# Tuning a helical minibinder against CheW

The target is the chemotaxis protein CheW from a Polyangiaceae bacterium, and the binder is a 69-residue miniprotein.

Target sequence: MGPLARREKGRSNERQLAIDASMTEYIAFRVATATYAIAVSLVREIVRTAHITPVPRAPAAVMGITSFRGRIVTIVDLGRRLGLACAVLPEPEDTPTGPASRVRILMIDVGSETVGLLVDEVLMVHRLGANDIERATHAVGPDVDRHVAGIARPGDGSQVILLLDAKALVA

Starting design: DFEKFLEELKKLDFDEFKEFLAIYLKLIDQAREEGLLSDEDYEEMKKQMEEIREVFRKQFPEEYEKLEQ

The two are predicted to dock like this:
Amino acid sequence: MGPLARREKGRSNERQLAIDASMTEYIAFRVATATYAIAVSLVREIVRTAHITPVPRAPAAVMGITSFRGRIVTIVDLGRRLGLACAVLPEPEDTPTGPASRVRILMIDVGSETVGLLVDEVLMVHRLGANDIERATHAVGPDVDRHVAGIARPGDGSQVILLLDAKALVA
Amino acid sequence: DFEKFLEELKKLDFDEFKEFLAIYLKLIDQAREEGLLSDEDYEEMKKQMEEIREVFRKQFPEEYEKLEQ
């Protein structure tokens, strides 16, 4: 019996919950040609578009601001933040087709701030434990690597998911 | 473009505008840290900031006076 199997009957539910608690859900999304993910617990909402007001002289990765549920939220182009190709956000009035129709904004909480991350496509949720995650060093390049907390290879290992450090993204 | 931006700001309520001002200052600081701005760019930024503050003051005069004290 391993450590996880030592719980009693009422603690059978505790053991199952403990196993579930040791696994973290990550929502995967695509930026350019690579797959990234962040913890689902950080994500408040995923929206198709937002009315983004560009902010003069803001940093290059900042697309602008929007009002979200009574708060002002900065929208960050994650591709630009990572030094990759930029996504094209459709105007709120448009009905885009093709790749632009897959663009989403993830409204995430980092500390006391809410920030919107524009991504090319939202994919699926993966449940990952410590054994699924490798430490990242020099995984892609300096612009991406300083925002990566780890690497996951779910399933047969053919897919690589770069786990992002949300705090580093918004710093 | 800046004039259009000011028109968008006028749509905000007091609390949203106050939050925006804090965010804007943070974004300007970040932009300055990322690169060297000419003295002319910096002077234009200061002018634009004063225009934004003037919109805020005109739109919420009573609330603005309370913030100054």

The binder's first helix lays Phe5 across a target loop running from Thr53 to Pro56. Its second helix covers a largely nonpolar surface that includes the target's Val55, Pro59, Val62, Ile65 and Ile72, with salt bridges to Arg71 and Glu113. The third helix meets the target's Arg57.

Every structure here, and every gain, loss or lack of change, is a computed estimate rather than a measurement. Each trial modifies the best design so far, called the reference. Substitutions always refer to the binder.

## Trial 1

Phe5Tyr with Tyr24Phe is predicted to be severely damaging. In the reference, Phe5 rests on the target's Thr53–Pro56 loop and Tyr24 on its Val55. One ring gains a hydroxyl and the other loses one. The variant cannot be placed reliably on the target, and the two effects cannot be separated.

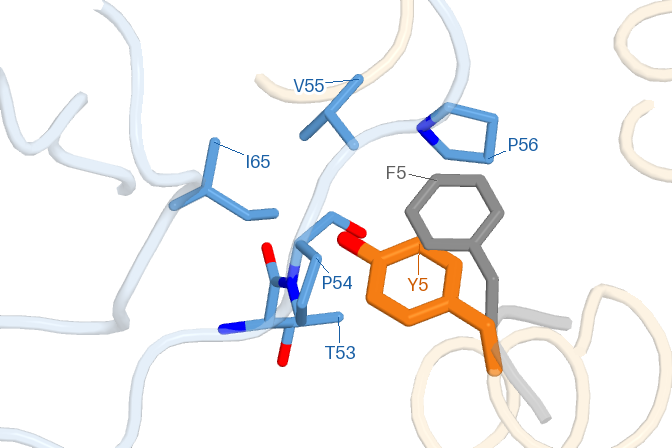
Phe5Tyr overlaid on the reference pose near the target's Thr53–Pro56 and Ile65, with the old side chain gray, the new one orange and target residues blue. These views use one predicted model apiece and draw its polar contacts as dashes; the description keeps to bonds found in a majority of the models.

## Trial 2

Glu16Leu with Asp41Gly is predicted to be tolerated, with little net change. Glu16 hydrogen-bonds to the target's Ser67 and leans on Ile72, whereas leucine lies against Arg71 and Ile72. Gly41 gives up a salt bridge to the target's Arg57, which the binder's Leu37 now touches. New nonpolar contact may offset the lost polar bonds. The reference stays.

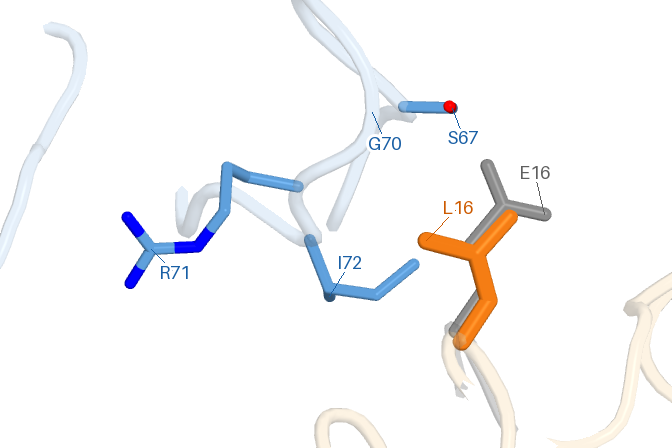
Glu16Leu beside the target's Ser67, Gly70, Arg71 and Ile72.

## Trial 3

With Phe2Asp, Phe5Tyr and Asp41Asn, predicted affinity falls sharply. Phe2 only grazes the target's Pro56, while Asn41 removes the charge that pairs with Arg57. No dependable binding arrangement emerges. Tyr5 is shared with trial 1, which makes it a suspect, though it has company both times.

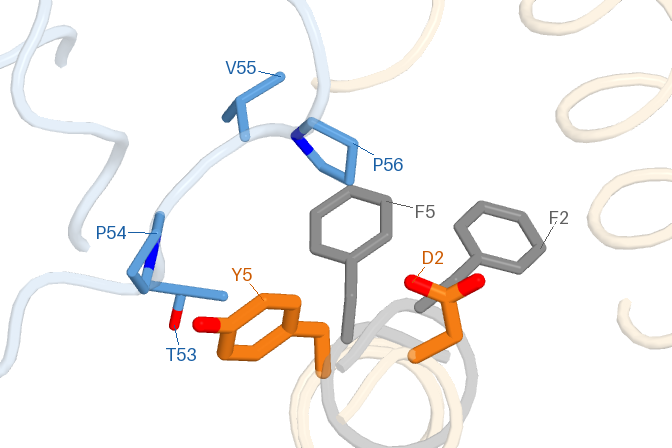
Phe5Tyr and Phe2Asp overlaid on the reference pose by the target's Thr53–Pro56.

## Trial 4

The modelled interaction gets weaker with Gln30Leu and Gln48Asn. Both positions are peripheral: residue 30 brushes the target's Pro59 and Ala171, and residue 48 its Arg57, before and after. The binder's Glu44 even gains a salt bridge to Arg57, so the contacts do not explain the decline.

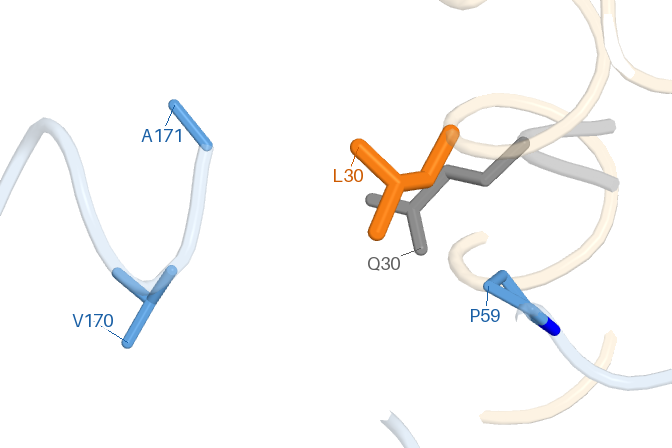
Gln30Leu near the target's Pro59, Val170 and Ala171.

## Trial 5

Met45Arg is computed to be highly unfavorable. Methionine lies against the target's Arg57, its flexible, uncharged chain suiting arginine's hydrocarbon stem. The substitution would put two positive charges side by side, a plausible reason why the variant finds no convincing pose.

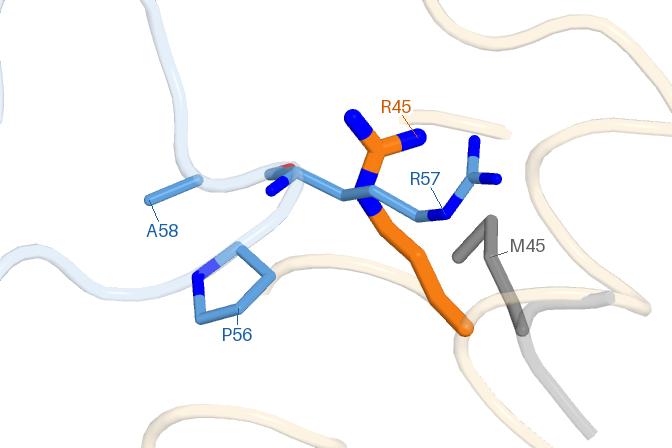
Met45Arg overlaid on the reference pose beside the target's Pro56, Arg57 and Ala58.

## Trial 6

Asp41Gly alone leaves predicted affinity essentially unchanged. The salt bridge to the target's Arg57 disappears, and the binder's Leu37 again settles against that arginine. The bridge seems dispensable here, and comparison with trial 2 suggests that Glu16Leu is roughly neutral too. The reference keeps Asp41.

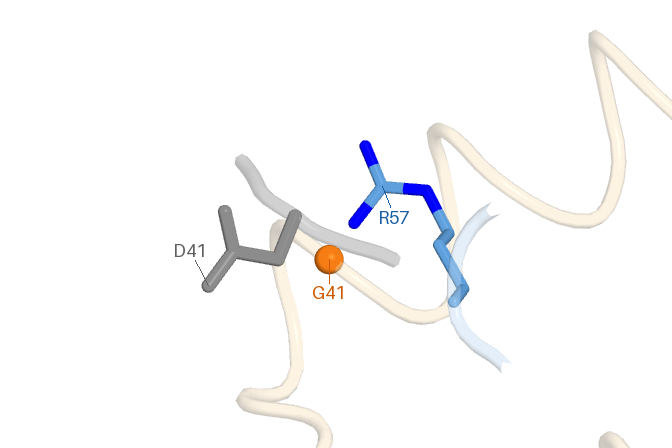
Asp41Gly next to the target's Arg57.

## Trial 7

Ile23Glu is expected to reduce affinity drastically. Ile23, in the middle of the second helix, presses on the target's Ile72, and the variant has no reliable placement. A carboxylate against this greasy surface would probably have to shed water without finding a charged partner.

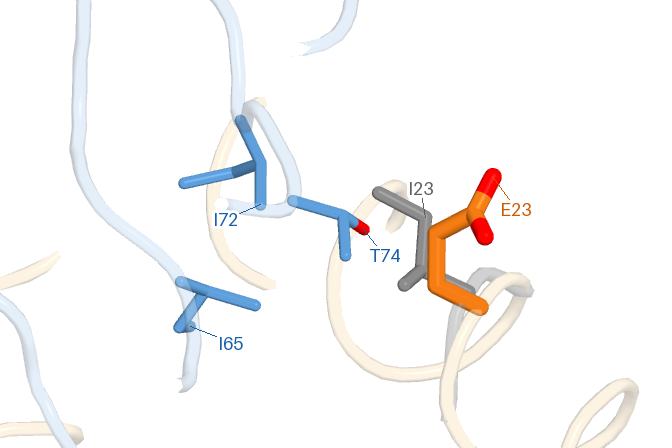
Ile23Glu overlaid on the reference pose among the target's Ile65, Ile72 and Thr74.

## Trial 8

Leu36Glu is predicted to be advantageous. Leu36, in the loop between the second and third helices, has no lasting contact with the target. Glutamate rests on the target's Pro59 and hydrogen-bonds to the backbone of Ala60, so both its stem and its polar tip find a use.

Elsewhere, the binder's Tyr24 gains a hydrogen bond to the Pro56 backbone, Leu27 reaches Ala58, and Glu34 pairs with Arg81. Anchoring the loop may help seat the neighboring helix. This variant becomes the reference.

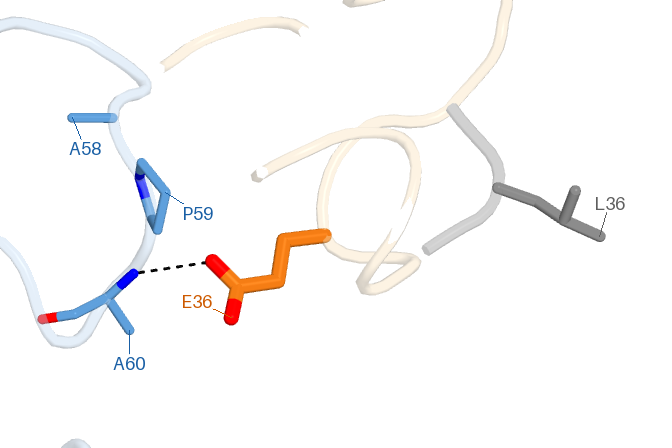
Leu36Glu by the target's Ala58, Pro59 and Ala60, with the old binder overlaid on the new pose.

## Trial 9

Predicted affinity falls with Glu8Pro. Glu8 sits against the target's Thr53, which proline hardly reaches. Hydrogen bonds from the binder's Tyr24 to the Pro56 backbone and from Gln48 to Arg57 also vanish. Proline lacks the backbone NH that a helix relies on, so it may distort the first helix.

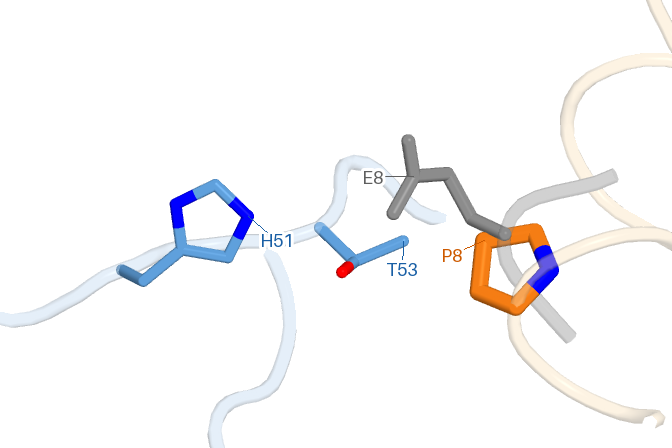
Glu8Pro near the target's His51 and Thr53.

## Trial 10

Together, Ile23Val and Gln48Asp are expected to enhance affinity. Valine keeps the contact with the target's Ile72 and, unlike the glutamate of trial 7, remains nonpolar. At position 48, a hydrogen bond to the target's Arg57 becomes a salt bridge. That added attraction could explain the gain, but neither substitution is tested alone. Although Tyr24 loses its hydrogen bond to the target, both are carried into the new reference.

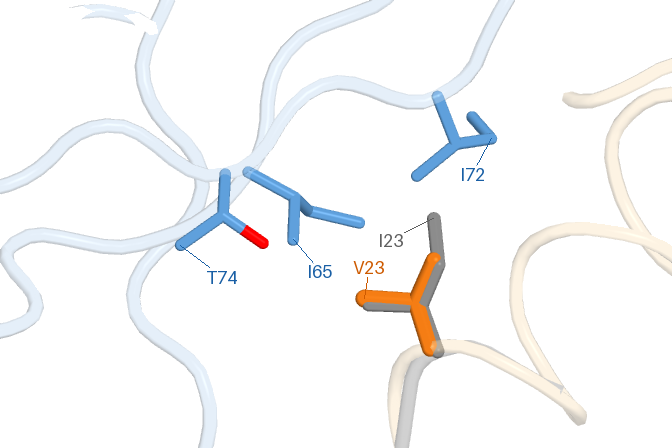
Ile23Val among the target's Ile65, Ile72 and Thr74.

## Trial 11

The combination of Glu16Leu, Lys26Asp and Glu44Phe is computed to be unfavorable. Leu16 trades the hydrogen bond for packing along the target's Ser67, Arg71 and Ile72. Asp26 loses lysine's salt bridge to the target's Glu113, and Phe44 loses glutamate's to Arg57. Since Leu16 looked harmless earlier, the broken charge pairs are the likelier cause.

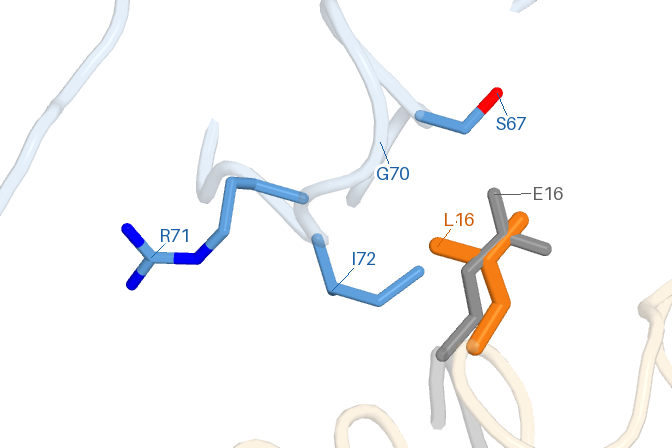
Glu16Leu against the target's Ser67, Gly70, Arg71 and Ile72.

## Trial 12

Glu8Leu, Ala31Ile and Glu34Ile make the modelled interaction far weaker. In the reference, Glu8 contacts the target's His51 and Thr53, Ala31 sits against Pro59, and Glu34 pairs with Arg81. The variant yields no trustworthy complex. Lost polar bonds or crowding at Pro59 could each be responsible.

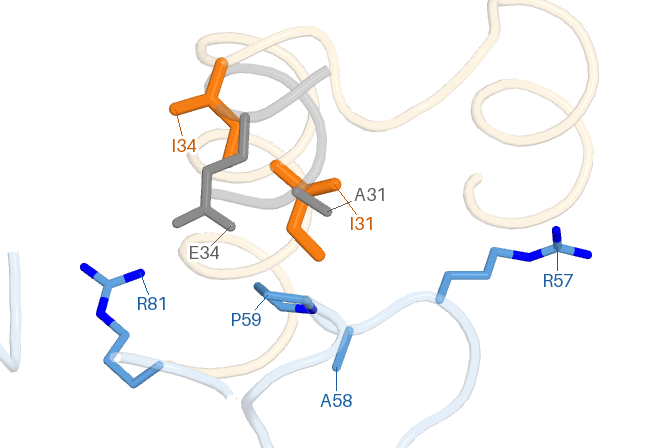
Ala31Ile and Glu34Ile overlaid on the reference pose near the target's Arg57, Ala58, Pro59 and Arg81.

## Trial 13

Predicted affinity rises with Glu16Leu, Glu19Ser and Ala31Gly. Leu16 exchanges the Ser67 hydrogen bond for a seat on the target's Gly70, Arg71 and Ile72. Ser19 surrenders glutamate's salt bridge to Arg71 but keeps both the contact with Ile72 and the hydrogen bond to its backbone. Gly31 scarcely reaches Pro59.

The binder's Phe20 now also meets Ile72, and Leu37 meets Pro59, while Leu27 leaves Ala58 and Pro59. Smaller side chains may let the helix settle more snugly around Ile72, though no single substitution can take the credit. All three enter the reference.

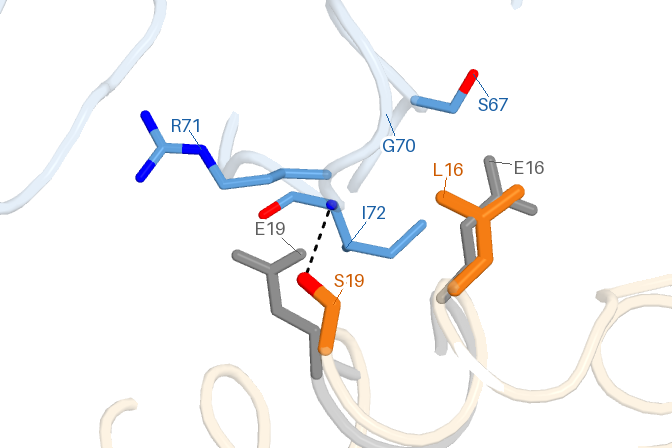
Glu16Leu and Glu19Ser beside the target's Ser67, Gly70, Arg71 and Ile72.

## Trial 14

Lys46Leu is computed to be about neutral. Neither side chain at this third-helix position makes persistent contact with the target, which probably accounts for the indifference. The reference retains lysine.

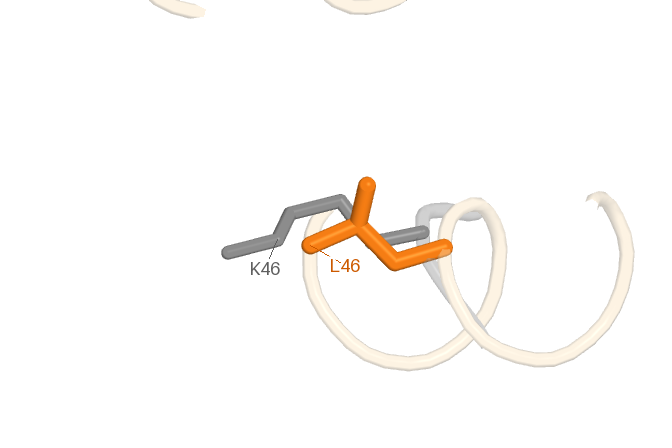
Lys46Leu, with no target residue near enough to be drawn.

## Trial 15

Leu27Ala is predicted to be very damaging. Leucine reaches the target's Val62, while alanine is too short to hold any contact. Gains elsewhere, including a salt bridge from the binder's Asp48 to Arg57, do not compensate. The substitution likely leaves a hollow in the nonpolar heart of the interface.

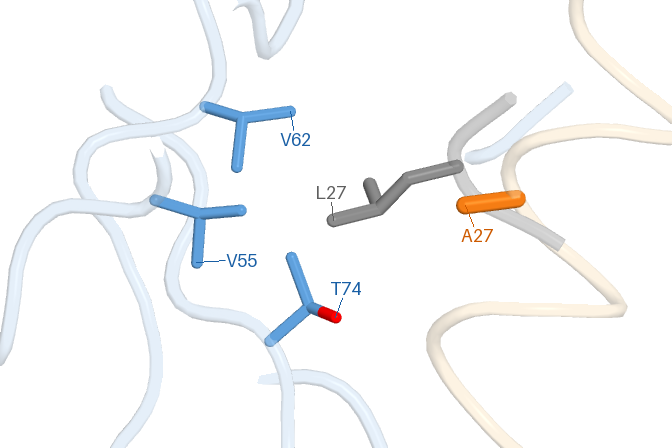
Leu27Ala facing the target's Val55, Val62 and Thr74.

## Trial 16

With Phe5Tyr and Asp41Glu, the modelled interaction gets much weaker. Where Phe5 spans the target's Thr53–Pro56, tyrosine retains only Pro56. Glu41 keeps its charge but loses hold of Arg57. Every variant containing Tyr5 fares badly, and losing Asp41 was tolerated in trial 6, so the extra hydroxyl is the leading suspect, though never isolated.

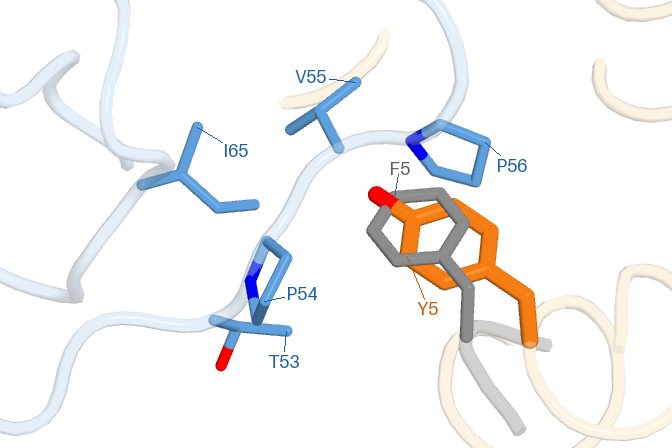
Phe5Tyr by the target's Thr53–Pro56 and Ile65.

## What the predictions favor

The best design is the reference from trial 13, carrying Glu16Leu, Glu19Ser, Ile23Val, Ala31Gly, Leu36Glu and Gln48Asp. Its predicted affinity is far above the starting design's, and its interface is modelled with confidence.

Final design: DFEKFLEELKKLDFDLFKSFLAVYLKLIDQGREEGELSDEDYEEMKKDMEEIREVFRKQFPEEYEKLEQ

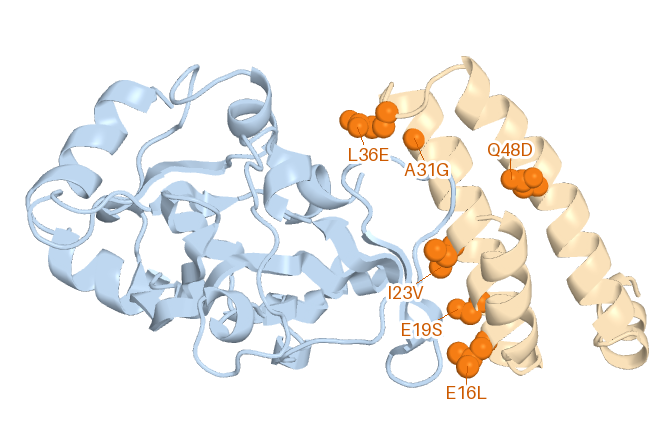
The final complex, with the target pale blue, the binder pale orange and side chains that differ from the start as orange spheres.

The predictions favor a nonpolar center. The binder's Phe5 covers the target's Thr53–Pro56 loop, Tyr24 meets Val55, and position 27 needs a side chain long enough to reach Val62, such as leucine. Leu12, Leu16, Phe20 and Val23 gather around the target's Ile72, whose backbone needs only a small polar partner like Ser19.

At the edges, they favor polar groups matched to the target: Glu36 by the Pro59–Ala60 loop, Lys26 opposite Glu113, and uncharged Met45 with nearby acidic residues around Arg57. Individual salt bridges can be expendable, as those from Asp41 and Glu19 suggest.

The clearest things to avoid are a negative charge at position 23, a positive one at 45, proline at 8 and trimming Leu27 to alanine. Tyrosine at 5 and a bulky residue at 31 also look risky, though that evidence comes only from combined substitutions.